# Side-chain changes in a minibinder against a peroxiredoxin

The target was a thioredoxin-dependent peroxiredoxin from the Cyanobacteriota/Melainabacteria group.

Target sequence: MSTSVEAQALAVGTPAPDFNHVVATGGTPVSLSDYRGQYLVMVFYPKDATPGCTRQLCALRDDLAVLNDMDTQVIAVNPGSLESHERFVANQGYNFPILVDADKAISQAYGALKPEGGIQRTVYVVGPEGSIVYAEQGLPDDSVIMDAIKQHQG

Starting binder sequence: MSEVERRARRLRGELERILRRLRARELSEEELEEVERELEAVAAVYEYLLKVSPADEFVLEDLFNPVYGTVVRALRRARRRRRRRQ

This is the structural model for those sequences.
């Protein structure tokens, strides 16, 4: 069976693929179940410390207090080393963890792994019951993410 | 100091000038678009330096990224202030 040629985001309404005890910045391993009962913004990005990735994650850092007030947490996912992720966090003051997806299994399960092994920029929101409620390939503005959360909340 | 590092420090200086401009007064939409273009140009040179000097990756990141993140934050705040007034 030929492999898929292109990455495609998971459909809204599908269960978010599980992950458990993933190494992350800040010293505490991360599991999807840590966020049950809350909204979770998941950001898949291609490379630490590049200007585009910096702009995206800095916006989320700056908006995190607003997101927290909406019962929402943020994680980012990238296959780079813990050392690289910790430097990125330190240089920018990110207040959310970056998961070390070293084998790219999380990126693959979430449809964010390109055939050539690079990461397709993808943002998900996972709802409190563990299903995808928003999915966007690209660089959505944080206001779009917040609107999607508000719409789901009703 | 290597030539790559010297170029990175010049880029940081350009970021600092942009930051001072953003902080000195409220800029018009046209001026903010100009700042955006300048920021994009500085970022493009930085990406080139990362490409041609992978061994210097962490030094380049430490010289550039903290100020870049600060400028990005200042630009976003400036754009939000204009939207609220309009």
């Amino acid at each position: 069976m030929s492999t898929s040629v292109e990455a495609q985001a998971l459909a809204v309404g599908t269960p978010a693929p599980d992950f458990n005890h993933v190494v992350a910045t800040g010293g505490t391993p991360v599991s999807l179940s840590d966020y049950r009962g809350q909204y979770l913004v998941m950001v898949f990005y291609p490379k630490d410390a590049t200007p585009g990735c910096t702009r995206q994650l800095c916006a989320l850092r700056d908006d995190l207090a607003v997101l927290n007030d909406m019962d929402t947490q943020v994680i980012a996912v990238n296959p780079g080393s813990l050392e690289s992720h910790e430097r990125f966090v330190a240089n920018q003051g990110y207040n959310f963890p970056i998961l070390v997806d070293a084998d790219k299994a999380i990126s693959q399960a979430y449809g964010a792994l390109k055939p050539e092994g690079g990461i397709q920029r993808t943002v998900y929101v996972v709802g409190p019951e563990g299903s995808i409620v928003y999915a966007e390939q690209g660089l959505p503005d944080d206001s779009v993410i917040m609107d999607a959360i508000k719409q789901h909340q009703g | 100091m290597s030539e790559v590092e010297r170029r990175a420090r010049r880029l940081r200086g350009e970021l600092e000038r942009i930051l001072r401009r953003l902080r000195a007064r409220e800029l018009s939409e046209e001026e903010l678009e100009e700042v955006e273009r300048e920021l994009e140009a500085v970022a493009a040179v930085y990406e080139y330096l990362l490409k041609v000097s992978p061994a210097d990756e962490f030094v380049l990141e430490d010289l550039f990224n903290p100020v870049y993140g600060t400028v990005v934050r200042a630009l976003r705040r400036a754009r939000r202030r204009r939207r609220r007034r309009q």

All structures and binding outcomes described here were computed predictions, not measurements.

## 1. R76H

Arg76, in the binder's third helix, lay against target Ala59 and formed a salt bridge with target Asp62, close to the like-charged target Arg61. With histidine in its place, the variant was predicted to bind more loosely than the parent sequence. His76 only grazed target Ala59, Asp62 and Asp63, probably because this shorter, mostly neutral side chain could not sustain the ion pair.

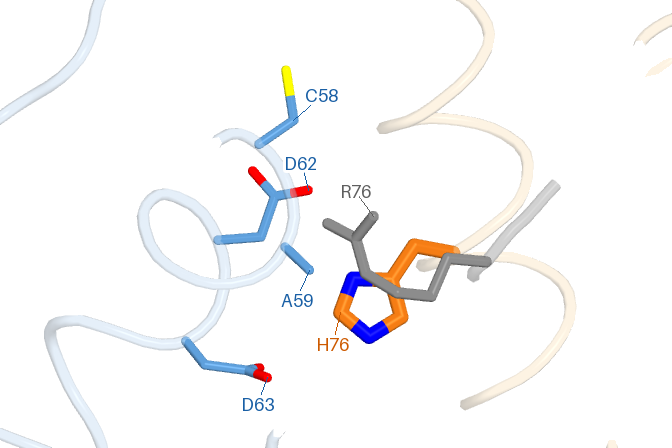
R76H near target Cys58, Ala59, Asp62 and Asp63, with the old side chain gray, the new one orange and target residues blue. Dashes in these pictures mark polar contacts in a single prediction; some don't hold up in repeat predictions, and the text doesn't count them.

## 2. N65W

Binder Asn65, in helix 3, made hydrogen bonds to target Thr54 and the Ala49 backbone, and through its own backbone to target Gln92. The change to tryptophan was predicted to be strongly affinity-reducing. No reliable binding pose emerged. The bulky indole was probably ill suited to a site that had held a small amide.

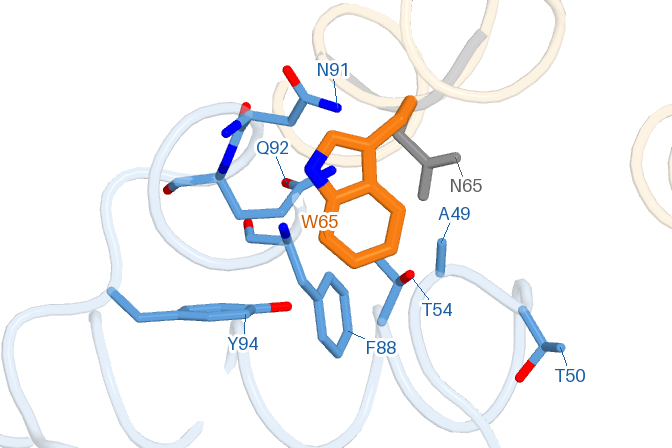
N65W, superimposed on the parent's pose, near target Ala49, Thr54 and Gln92.

## 3. R76V

Valine replaced binder Arg76, the partner of target Ala59 and Asp62. Introducing it decreased the predicted affinity. Val76 had no consistent contact with the target, as might be expected of a short, uncharged side chain.

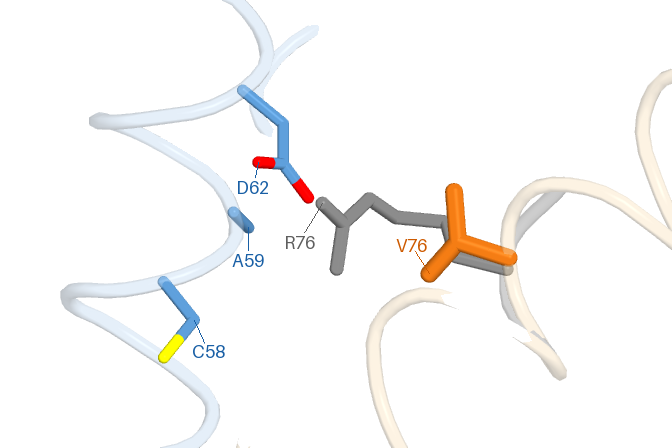
R76V near target Cys58, Ala59 and Asp62.

## 4. A43R

Ala43, in the binder's second helix, rested against target Pro51. On this prediction, arginine here would make binding much weaker. The complex could not be modelled with confidence. The long cation may have been crowded by the proline or repelled by nearby target Arg55.

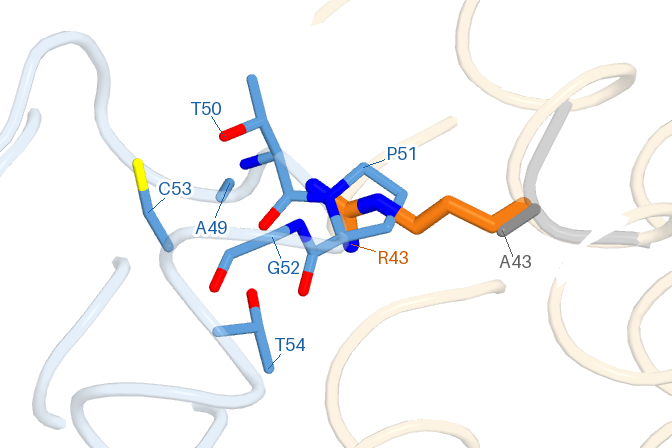
A43R, superimposed on the parent's pose, near target Pro51 and Thr54.

## 5. D62K and R76K

Binder Asp62, in helix 3, formed a salt bridge with target Arg87 and a hydrogen bond to target Asn91, while binder Arg76 paired with target Asp62. With both changed to lysine, the binder was expected to bind far less tightly, and its placement became uncertain. Reversing the charge opposite Arg87 was a plausible cause, but neither change was tested alone.

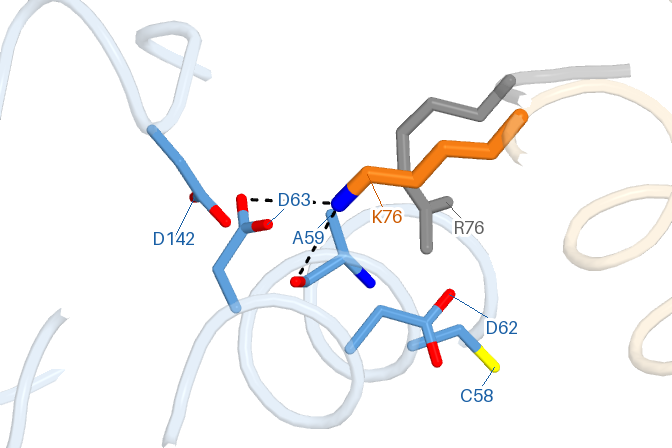
R76K near target Ala59, Asp62 and Asp63.

## 6. R76Q

Glutamine offered a neutral, polar substitute for binder Arg76 and its salt bridge to target Asp62. The result was a looser predicted binder than the parent sequence. Gln76 merely brushed target Arg55, Ala59 and Asp62, suggesting that polarity could not replace arginine's reach and charge.

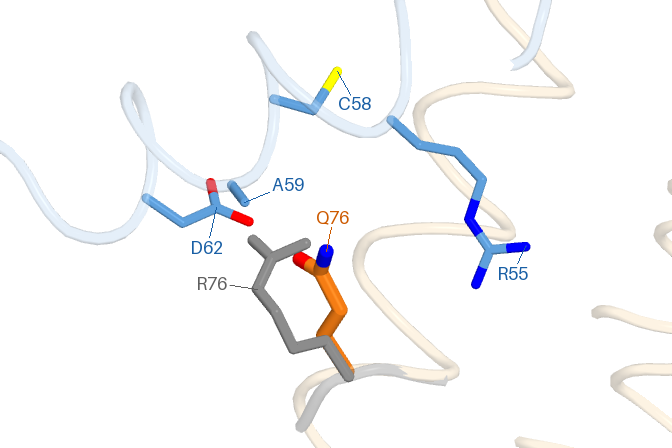
R76Q near target Arg55, Ala59 and Asp62.

## 7. L39I and E47F

In the binder's helix 2, Leu39 made marginal contact with target Arg55, and Glu47 lay against target Pro51. Together, isoleucine at 39 and phenylalanine at 47 sharply reduced the computed affinity. With no dependable pose and both residues changed at once, the loss could not be assigned to either.

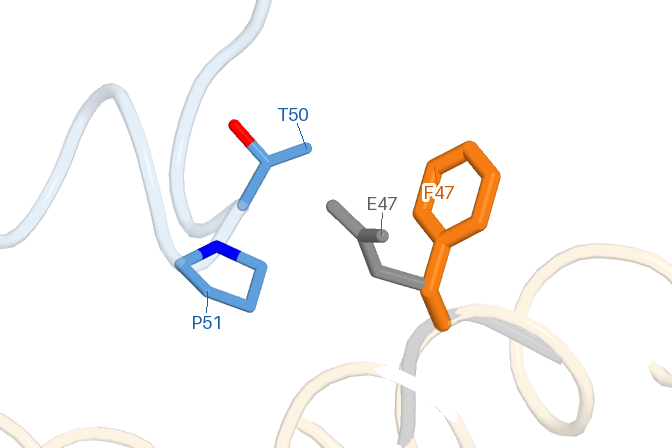
E47F, superimposed on the parent's pose, near target Thr50 and Pro51.

## 8. A43V

Valine enlarged binder Ala43, beside target Pro51, without adding charge. Its introduction greatly decreased the predicted affinity and left no trustworthy pose. Valine branches next to the backbone, which may have crowded the proline, and it is also less favorable in a helix than alanine.

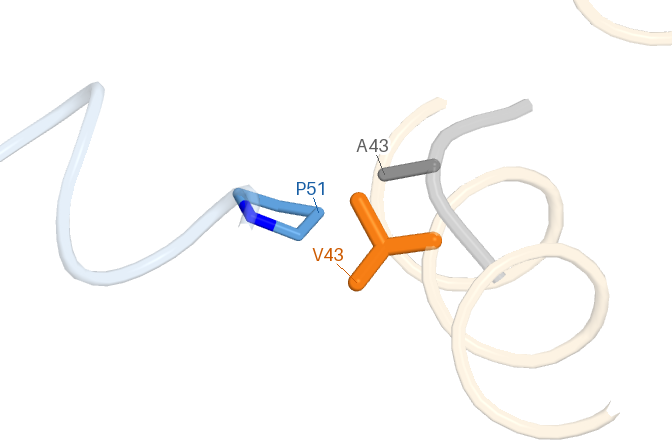
A43V beside target Pro51.

## 9. E47I

Binder Glu47, another neighbor of target Pro51, was changed to isoleucine. The prediction was for much weaker binding, with no well-defined arrangement of the two chains. Glutamate had formed no salt bridge with the target, so its contacts did not explain the size of the loss.

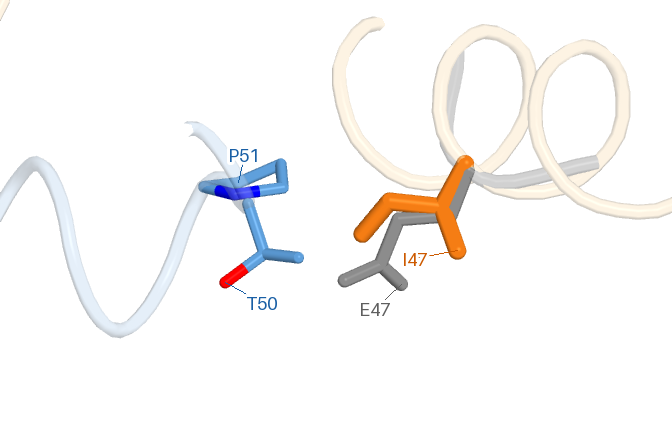
E47I, superimposed on the parent's pose, near target Thr50 and Pro51.

## 10. Y68K

Tyr68, in the binder's helix 3, lay across target Pro51, Thr54 and Arg55. Following the change to lysine, the binder was expected to hold the target far less tightly. It could not be positioned reliably. Lysine probably failed to replace the broad aromatic surface, and it would have brought positive charge close to Arg55.

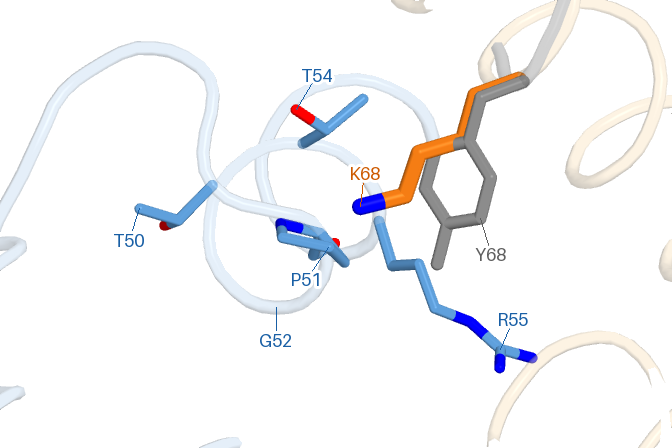
Y68K, superimposed on the parent's pose, near target Pro51, Thr54 and Arg55.

## 11. V72L

Binder Val72, one helical turn beyond Tyr68, touched target Arg55. Leucine here gave a tighter predicted binder, which became the parent sequence. Leu72 reached target Thr54 as well as Arg55, and its extra length probably filled the space better. Binder Tyr46 and Tyr68 also gained hydrogen bonds to the target backbone at Ala49 and Pro51, respectively, although Tyr68 lost contact with Arg55.

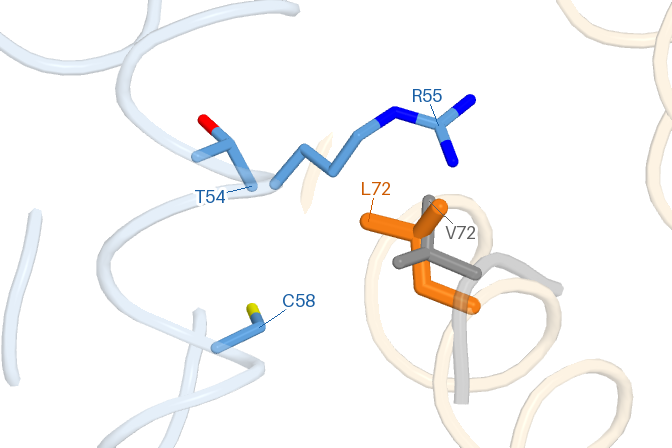
V72L near target Thr54, Arg55 and Cys58.

## 12. R76E

In the new parent, binder Arg76 retained its contacts with target Ala59 and Asp62 and also hydrogen-bonded to the target Cys58 backbone. The change to glutamate was affinity-reducing in the prediction. Glu76 made no lasting target contact, and binder Leu72 lost touch with target Thr54. A carboxylate was probably unwelcome opposite target Asp62, despite the nearby Arg61.

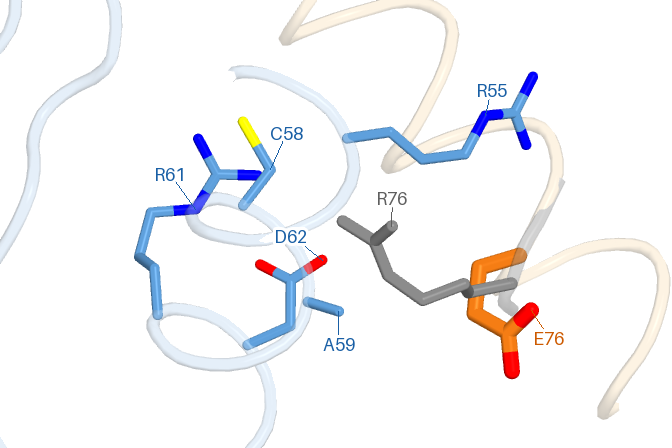
R76E near target Cys58, Ala59, Arg61 and Asp62.

## 13. F58Q

Phe58, early in the binder's helix 3, rested against target Glu83 and Arg87, and its backbone hydrogen-bonded to Arg87. Introducing glutamine lowered the modelled affinity. Gln58 still touched Arg87, but the hydrogen bond and the Glu83 contact disappeared. The flat ring probably covered these long side chains better than a flexible amide could.

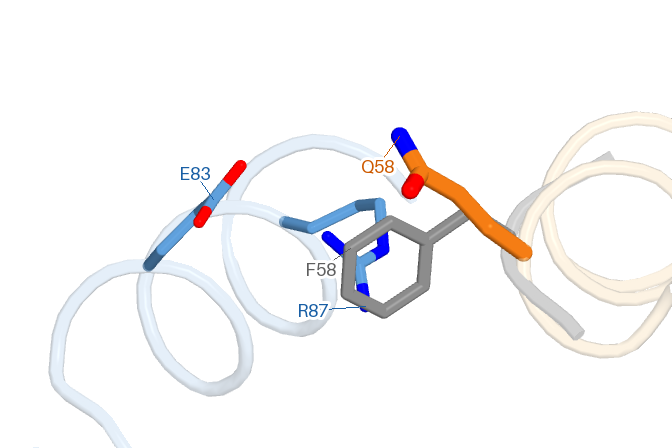
F58Q near target Glu83 and Arg87.

## 14. Y46V

Binder Tyr46, in helix 2, contacted target Pro51 and hydrogen-bonded to the target Ala49 backbone. Valine, on this prediction, would weaken binding. Val46 kept the proline contact but lost the hydrogen bond, probably for want of tyrosine's length and hydroxyl group. Contacts gained elsewhere, including one between binder Phe64 and Pro51, apparently did not compensate.

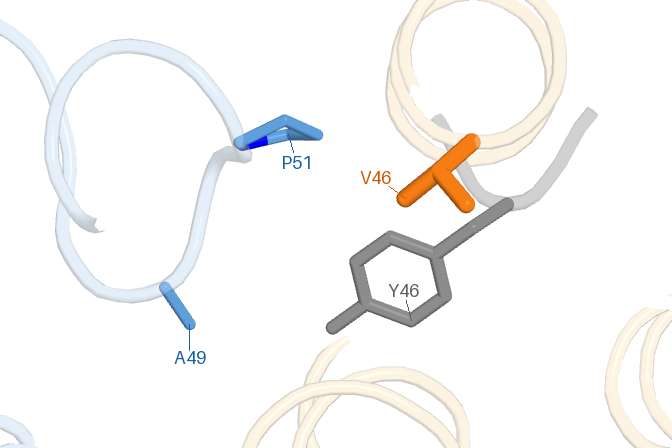
Y46V near target Ala49 and Pro51.

## 15. A43E and R73Q

Binder Ala43 adjoined target Pro51, while binder Arg73, in helix 3, formed a salt bridge with target Asp62 close to target Arg61. With glutamate at 43 and glutamine at 73, the binder was expected to bind more tightly, and both changes were carried forward.

Glu43 kept the proline contact and added a salt bridge to target Arg55. Position 43 could therefore accommodate a larger residue, so charge and shape probably mattered more than size alone. Gln73 hydrogen-bonded to target Asp62 without placing a like charge beside Arg61. Either change could have helped, and their contributions were not separated. Binder Asn65, meanwhile, lost its hydrogen bond to the target Ala49 backbone.

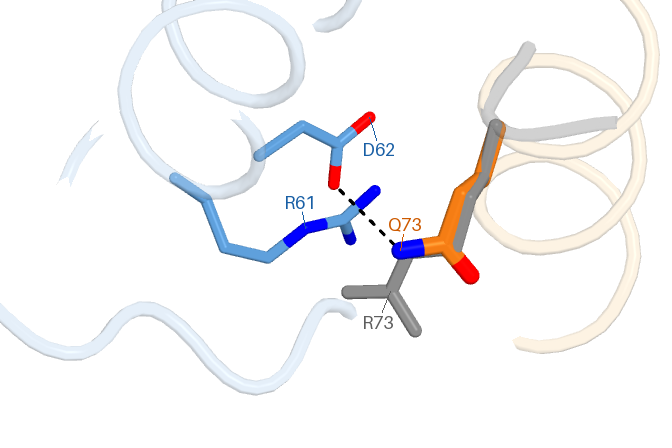
R73Q near target Arg61 and Asp62.

## 16. F58N and Q73K

Asparagine replaced binder Phe58, which lay against target Glu83 and Arg87, and lysine replaced binder Gln73, which hydrogen-bonded to target Asp62. This variant was predicted to be a looser binder than the parent sequence. Asn58 gained a side-chain hydrogen bond to Arg87 but lost Glu83, and Lys73 touched Asp62 without a hydrogen bond or salt bridge. The result agreed with the earlier cost of removing the ring, although either change might have been responsible.

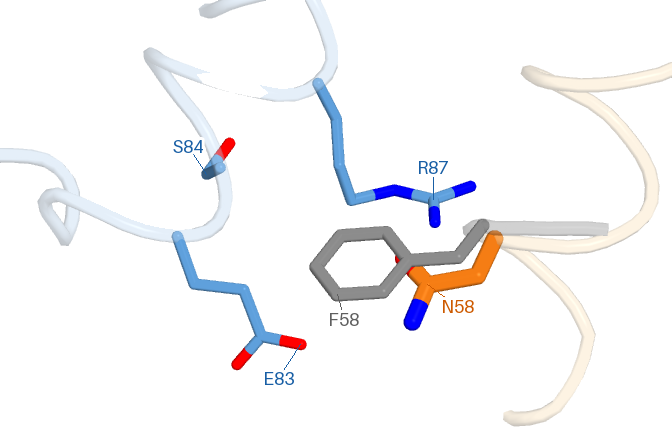
F58N near target Glu83, Ser84 and Arg87.

## 17. G69A and R76Q

Binder Gly69, in helix 3, only skimmed target Cys58, Arg61 and Gln92, whereas binder Arg76 now formed salt bridges with target Asp62 and Asp63. Changing them to alanine and glutamine, respectively, was predicted to be strongly affinity-reducing. Ala69 met Gln92, but Gln76 lost the salt bridges. Binder Asp62 also lost its bonds to target Arg87 and Asn91, and binder Gln73 its hydrogen bond to target Asp62. R76Q alone had cost less in an earlier parent, hinting that the added methyl group disturbed the helix's seating, though G69A was never isolated.

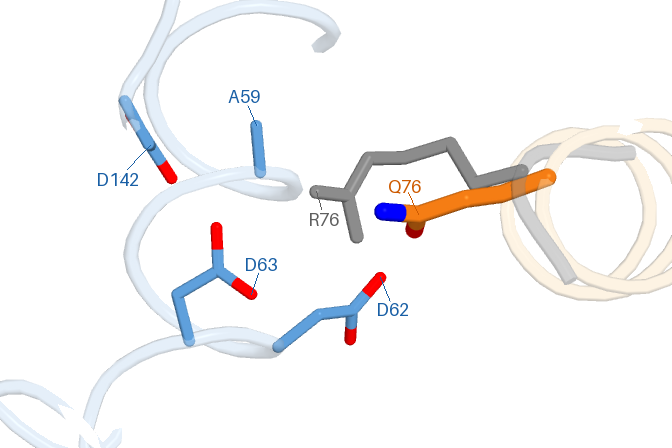
R76Q near target Ala59, Asp62 and Asp63.

## 18. P66V

Pro66, within the binder's helix 3, sat against target Asn91. Introducing valine greatly decreased the computed affinity. Val66 scarcely reached Asn91, and binder Phe58 lost contact with target Glu83. Proline may have imposed a local helix geometry that suited the target, since these modest contact losses did not readily explain so large an effect.

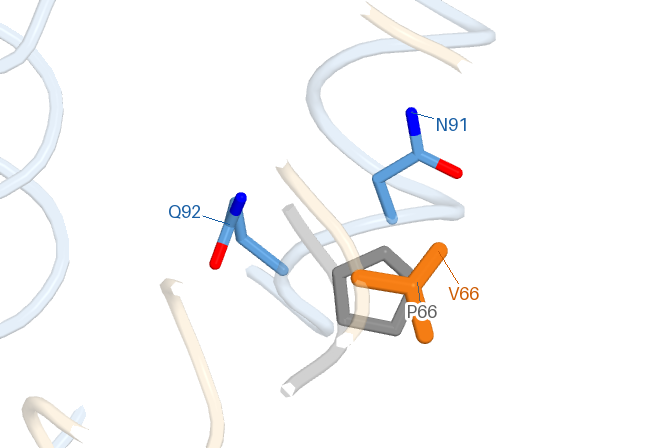
P66V near target Asn91 and Gln92.

## 19. N65Q

By this stage, binder Asn65 retained only its backbone hydrogen bond to target Gln92. Glutamine was predicted to make binding stronger, and the change was kept. Gln65 preserved that bond, added hydrogen bonds to target Thr54, Gln92 and the Ala49 backbone, and lay against Ala49 and Asn91. An extra methylene probably let the amide reach its partners without the bulk of tryptophan.

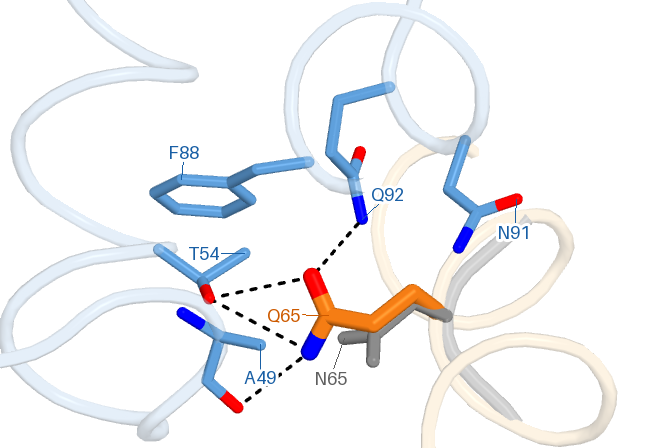
N65Q near target Ala49, Thr54, Asn91 and Gln92.

## The final design and the target's preferences

The best design combined A43E, N65Q, V72L and R73Q. It was predicted to bind far more tightly than the starting binder, with a confidently modelled interface.

Final binder sequence: MSEVERRARRLRGELERILRRLRARELSEEELEEVERELEAVEAVYEYLLKVSPADEFVLEDLFQPVYGTVLQALRRARRRRRRRQ

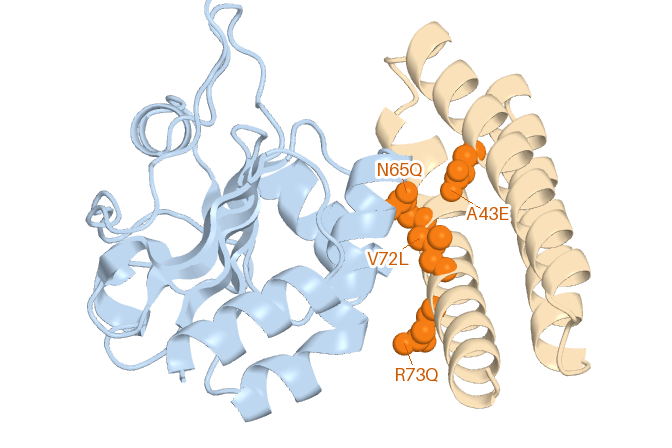
The final complex, with the target pale blue, the binder pale orange and side chains that differ from the start shown as orange spheres.

The predictions favored close coverage of target Pro51, Thr54 and Arg55 by binder Tyr46, Glu47, Tyr68 and Leu72, with the Gln65 amide joining target Ala49, Thr54 and Gln92. At the binder's positions 58 and 66, they favored an aromatic ring against target Glu83 and Arg87 and a proline against target Asn91.

Around these contacts, the favored charges complemented the target. Binder Glu43 faced Arg55, binder Asp62 faced Arg87, and the long, positive binder Arg76 reached target Asp62 and Asp63. Neutral Gln73 suited the spot where target Arg61 and Asp62 adjoined. Support for positions 43, 62 and 73 rested partly or wholly on paired changes.

The predictions argued against shortening or neutralizing binder Arg76, removing the rings at 46, 58, 66 or 68, placing tryptophan at 65, and putting valine or arginine at 43 or isoleucine at 47, next to target Pro51.